Client: The target is a peptidase S24/S26A/S26B/S26C domain-containing protein from a Chlorobiota bacterium: MVPAPAGAAPPADDHVEQVLTAEELITDGTTQKVFGCRIVGDSMEGAGIVSGDTVIVRQQETAKVGDVIVVTVDGELTIKRYERIGERAYLYPDDSGYQPLEIREGMSIKILGVVVKLIRNM

My starting nanobody is: QVQLQESGGGLVQAGGSLRLSCAASGNVNFILAAGWYRQAPGKEREFVASINFVGDTKYADSVKGRFTISRDNAKNTVYLQMNSLKPEDTAVYYCAVDLGLSNLPLGEYDYWGQGTQVTVSS

Predicted starting complex, target first:
Amino acid sequence: MVPAPAGAAPPADDHVEQVLTAEELITDGTTQKVFGCRIVGDSMEGAGIVSGDTVIVRQQETAKVGDVIVVTVDGELTIKRYERIGERAYLYPDDSGYQPLEIREGMSIKILGVVVKLIRNM
Amino acid sequence: QVQLQESGGGLVQAGGSLRLSCAASGNVNFILAAGWYRQAPGKEREFVASINFVGDTKYADSVKGRFTISRDNAKNTVYLQMNSLKPEDTAVYYCAVDLGLSNLPLGEYDYWGQGTQVTVSS
Repeated sequence: MVPAPAGAAPPADDHVEQVLTAEELITDGTTQKVFGCRIVGDSMEGAGIVSGDTVIVRQQETAKVGDVIVVTVDGELTIKRYERIGERAYLYPDDSGYQPLEIREGMSIKILGVVVKLIRNM
Repeated sequence: QVQLQESGGGLVQAGGSLRLSCAASGNVNFILAAGWYRQAPGKEREFVASINFVGDTKYADSVKGRFTISRDNAKNTVYLQMNSLKPEDTAVYYCAVDLGLSNLPLGEYDYWGQGTQVTVSS
């Protein structure tokens, strides 16, 4: 057992590492086109996204496995995780109270972009 | 069932202004893109303006600087502000929308309105 040192300095507090402008925060210094979405609902709480959050989305029409995407599913705008199991693709809610949606022929799936940042009001 | 209702057409003097509206109702969740087209008697339908879900706009050369497309997502409505109208702008104006209800590529239109007449007198 290591004894506690006598007269030790208090632990260092957190500190500010960097100050950013709003533009730097949102663009992350890149020229990639982004847009914001206000989130309503709780289907993505497993990804740390709750109702009232704003997500910053990189505009693109494709996704990689594991991406959280903003997508229309048969005309309904939603946010889900893109996953594959074998050769089958799925749109997963990150919440055990919701069921994954298998992407099947005949569905209209239009990816609007990939979530890259989360902004939460305190 | 989705319905598009155009309004705001009519007779106007050259140099005048009109504002067209296109309200989408029924099974409408989100308008991914919208456009205005026009057709004069004996001519093919031609592109006028378009707007996508992030607000990017495109215009036909013949209307640039005079016409402005806009959208109100809360009302599921698309507008065409037409200024400095000329007799050659006389046509039936049609709105079109991409609602994500078909397997068409993003920005290709699912539904078309019935049209509204715009007549510009000299």

How does it sit?

Consultant: The structures and effects here come from computation, not experiment. With both chains numbered sequentially, CDR1 lies against target Thr72, Glu76, Leu77 and Leu112. CDR2 covers target Phe35 and Gln59, and its Asp56 pairs with target Lys33. CDR3 hydrogen-bonds to target Gly75, Ser108 and Lys110, the last also forming a salt bridge with binder Asp98.

Client: The first step is p.Val54Arg + p.Leu104Arg. Val54 rests on target Phe35 and Gln59, and Leu104's backbone bonds to target Lys110.

Consultant: Computed binding goes down. Those contacts persist, and Arg54 hydrogen-bonds to Gln59 but also meets target Lys33. Charge repulsion may contribute, though neither mutation is tested alone.

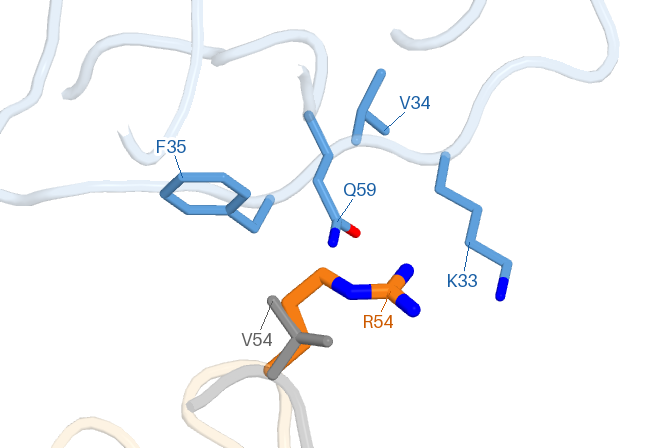
Position 54 after p.Val54Arg, with the old side chain gray, the new one orange, and target Lys33, Phe35 and Gln59 blue. These views use one predicted model apiece and draw its polar contacts as dashes; only those that persist from model to model count as bonds in the text.

Client: What about p.Leu106Asp? That CDR3 leucine lies against target Glu61, Lys110 and Leu112.

Consultant: The prediction hardly moves. Asp106 has no lasting contact, and binder Leu104 loses its bond to Lys110. Binder Phe30 now reaches Leu112, perhaps compensating. The parent stays.

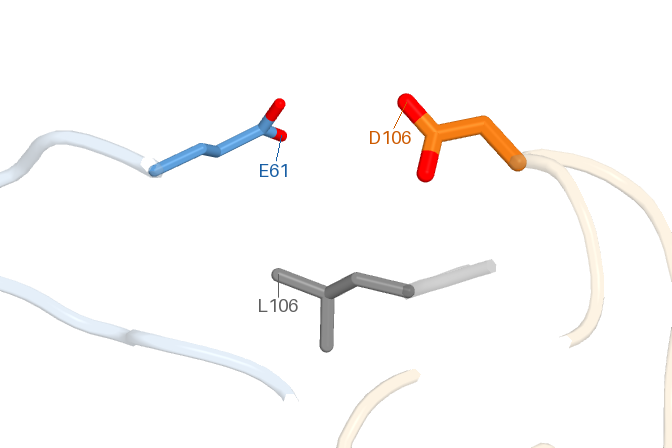
The p.Leu106Asp site by target Glu61, with the old binder overlaid on the new pose.

Client: And p.Ser102Asp, where the backbone bonds to target Ser108?

Consultant: It is expected to hurt. Asp102 keeps that bond and gains a salt bridge with target Lys110, while binder Leu106 leaves target Leu112. Since Asp98 already pairs with that lysine, a second acid may not repay the cost of shedding water.

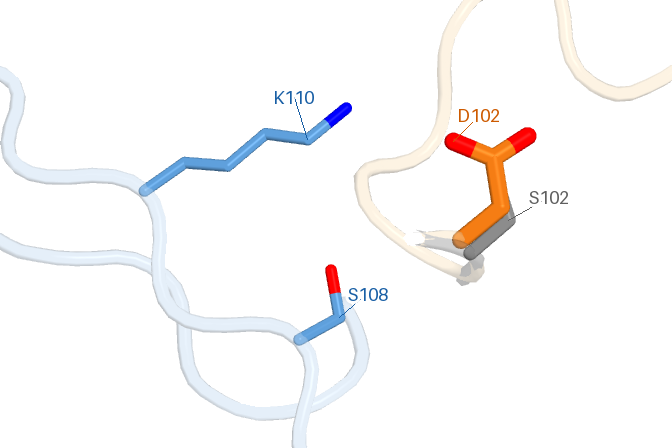
Target Ser108 and Lys110 beside p.Ser102Asp.

Client: Next is p.Gly100Leu. The glycine's backbone bonds to target Gly75 and Ser108.

Consultant: The calculation strongly disfavors it and finds no reliable binding position. Such a close backbone approach probably needs glycine's small size or flexibility.

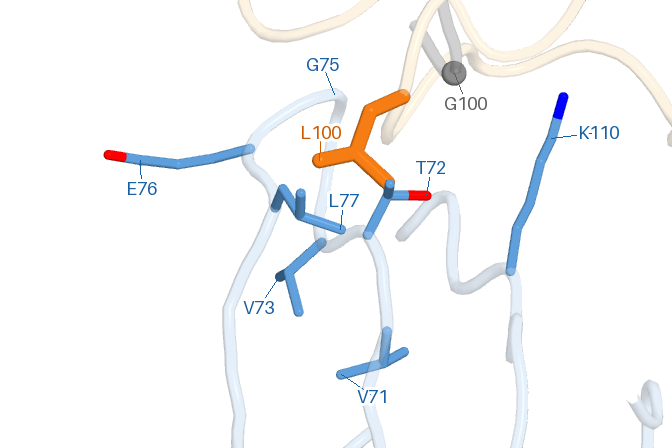
The p.Gly100Leu variant overlaid on the parent's pose, near target Gly75, Glu76 and Lys110.

Client: How about p.Asn29Glu + p.Val54Gln? Asn29 touches target Glu76 and bonds to the backbone of target Leu77; Val54 meets target Phe35 and Gln59.

Consultant: Computed binding drops sharply, leaving the complex uncertain. Glu29 could repel Glu76, and a longer polar residue at 54 may suit Phe35 poorly. Either could be responsible.

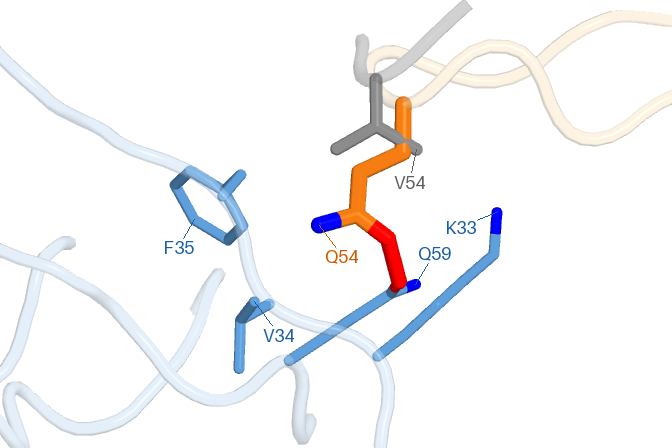
Target Lys33, Phe35 and Gln59 around p.Val54Gln.

Client: Take p.Phe30Leu + p.Asn52Phe. Phe30 leans on target Leu77, and Asn52 grazes target Gln59.

Consultant: The pair is predicted to weaken binding. Leu30 still reaches Leu77, but Phe52 finds no partner. Binder Asn29 loses its hydrogen bond, Phe53 leaves target Gln59, and the bond to target Ser108 passes from Gly100 to Leu101. The loops seem to settle less snugly.

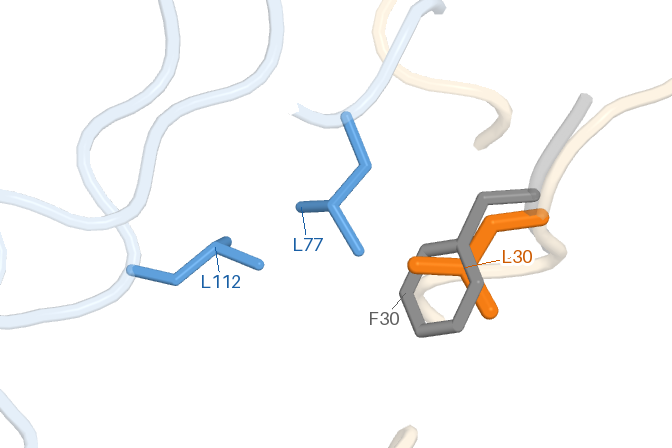
Target Leu77 and Leu112 near p.Phe30Leu.

Client: What does p.Phe53Asn do? That ring sits against target Phe35, Gln59 and Leu112.

Consultant: It is heavily disfavored by the calculation, with no dependable pose. A small amide presumably cannot cover this largely hydrophobic patch.

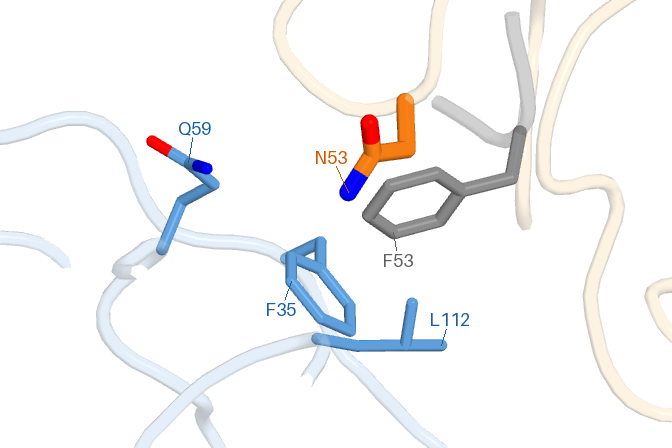
The p.Phe53Asn site with target Phe35, Gln59 and Leu112.

Client: And p.Phe53Asp, replacing the same ring?

Consultant: Computed binding again falls steeply, and the placement is unresolved. Neutral and charged replacements both suffer, suggesting that the missing ring matters most.

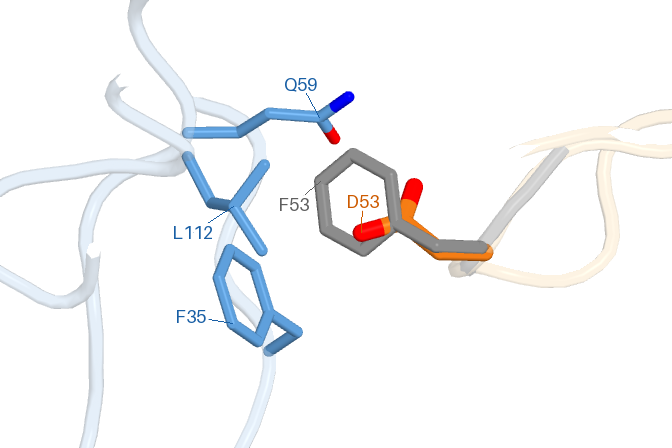
The p.Phe53Asp variant overlaid on the parent's pose, by target Phe35, Gln59 and Leu112.

Client: Consider p.Asn29Thr + p.Gly100Arg. Asn29 contacts target Glu76 and Leu77, and Gly100 bonds to target Gly75 and Ser108.

Consultant: This is expected to hurt badly, and no trustworthy complex emerges. That fits glycine being needed at 100, though threonine may also miss Asn29's hydrogen bond.

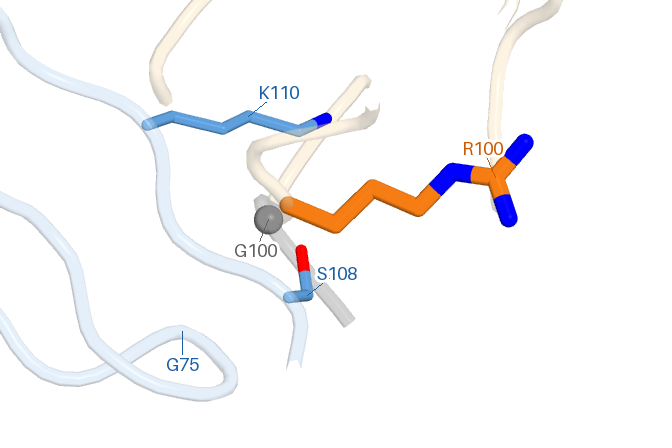
The variant carrying p.Gly100Arg overlaid on the parent's pose, near target Gly75, Ser108 and Lys110.

Client: Then p.Phe53Gln + p.Asn103Pro? Phe53 covers target Phe35, Gln59 and Leu112, while Asn103 brushes target Gly106, Met107 and Ser108.

Consultant: Predicted binding is far weaker, without a convincing pose. Losing the ring could suffice, so proline's effect is unknown.

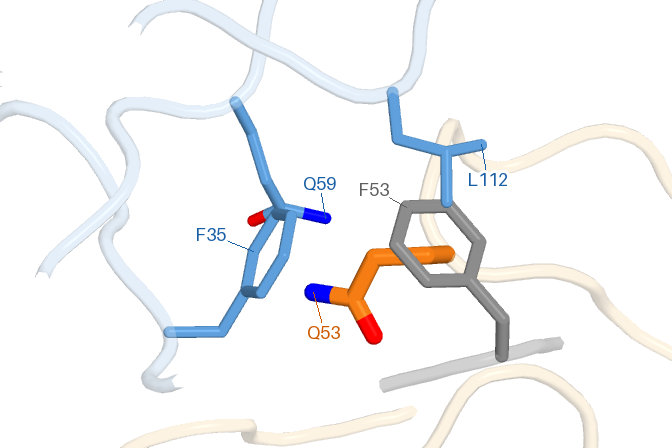
Target Phe35, Gln59 and Leu112 around p.Phe53Gln.

Client: What of p.Gly55Asp + p.Leu101Arg? Gly55 has no stable contact, and Leu101 skims target Asp74, Gly75 and Ser108.

Consultant: Computed binding is about level, so the parent stays. Asp55 remains free and Arg101 skims the same residues, although binder Phe53 leaves target Gln59. Both positions are probably exposed enough to tolerate charge.

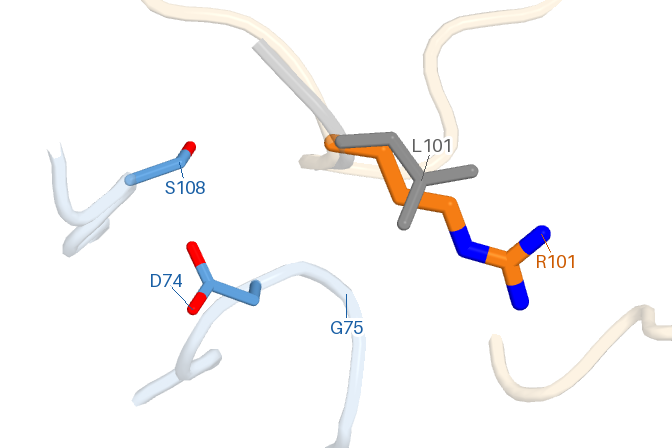
Target Asp74, Gly75 and Ser108 beside p.Leu101Arg.

Client: Now p.Asn103Tyr, where asparagine lightly touches target Gly106, Met107 and Ser108.

Consultant: The calculation disfavors it. Tyrosine presses more fully against those residues, so the contacts don't explain the decline.

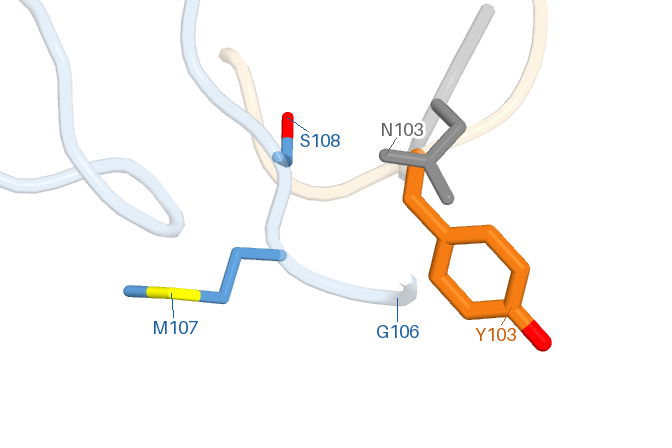
The p.Asn103Tyr site with target Gly106, Met107 and Ser108.

Client: How does p.Leu106Ile + p.Glu108Gly fare? Binder Leu106 meets target Glu61, Lys110 and Leu112; binder Glu108 has no regular partner.

Consultant: It is predicted to strengthen binding and becomes the parent. Ile106 only brushes those residues and target Ile111, while Gly108 grazes Lys110. The bond to target Ser108 moves from binder Gly100 to Leu101. CDR3 may settle more comfortably, but neither mutation can take sole credit.

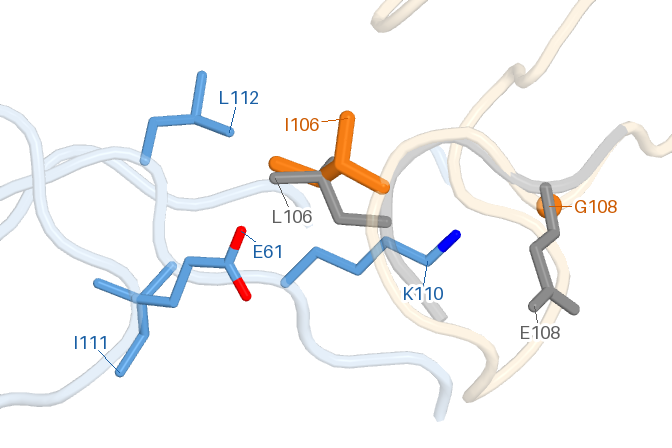
Target Glu61, Lys110, Ile111 and Leu112 near p.Leu106Ile + p.Glu108Gly.

Client: On that parent, p.Leu32Ile? Leu32 sits against target Thr72, Lys110 and Leu112.

Consultant: Computed binding goes up, and the mutation is kept. Ile32 has the same partners, while binder Phe30 gains Leu112 and Val54 leaves target Gln59. Branching nearer the backbone may fit this strand surface better.

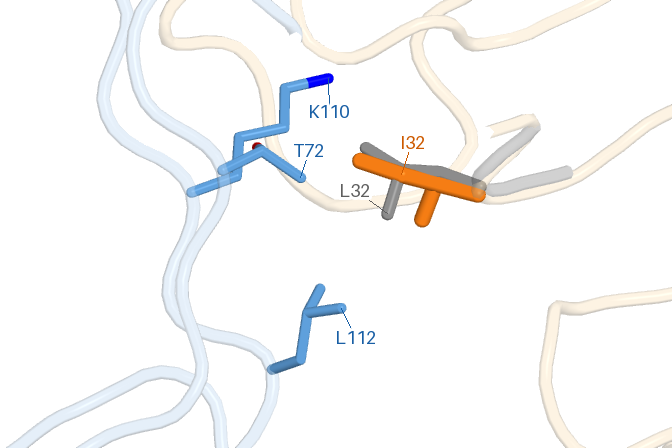
Target Thr72, Lys110 and Leu112 around p.Leu32Ile.

Client: And p.Lys58Asp + p.Ser102Asn? Lys58 has no steady partner, and Ser102 now bonds to target Ser108 and Lys110.

Consultant: The pair is expected to help and is carried forward. Asn102 keeps both bonds, and binder Pro105 adds a backbone bond to Lys110. A neutral amide may suit this spot better than aspartate does, but Asp58, though without a partner, could contribute through overall charge.

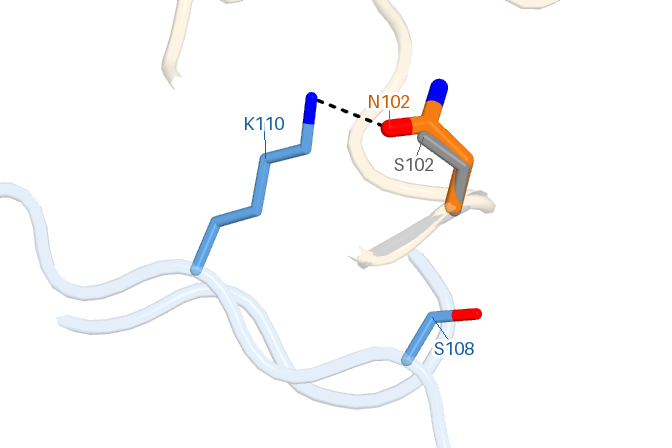
Target Ser108 and Lys110 beside p.Ser102Asn.

Client: Which design is best overall?

Consultant: The one carrying p.Leu32Ile + p.Lys58Asp + p.Ser102Asn + p.Leu106Ile + p.Glu108Gly. Its predicted binding is far better than the starting design's, with a confidently modelled interface: QVQLQESGGGLVQAGGSLRLSCAASGNVNFIIAAGWYRQAPGKEREFVASINFVGDTDYADSVKGRFTISRDNAKNTVYLQMNSLKPEDTAVYYCAVDLGLNNLPIGGYDYWGQGTQVTVSS

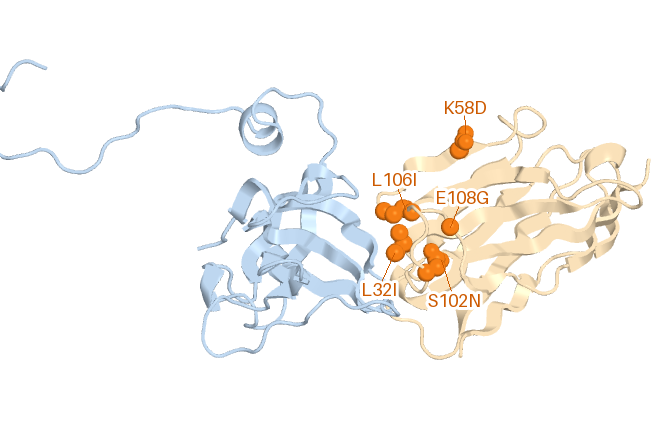
The final complex, with the target pale blue, the binder pale orange and the changed side chains as orange spheres.

Client: So what does this target want?

Consultant: The predictions favor hydrophobic cover for target Phe35, Leu77 and Leu112, supplied by binder Phe53, Phe30, Ile32 and Val54. They favor glycine at binder 100, bonded to target Gly75, and a CDR3 that surrounds target Lys110 with backbone oxygens and neutral polar Asn102. Binder Asp56 and Asp98 keep their salt bridges, and Asn29 its bond to Leu77, though none is tested alone.

The clearest things to avoid are polar replacements for Phe53 and bulk at 100. Aspartate at 102 and tyrosine at 103 are also disfavored, and paired mutations caution against long polar residues at 54. An added contact does not by itself raise predicted binding.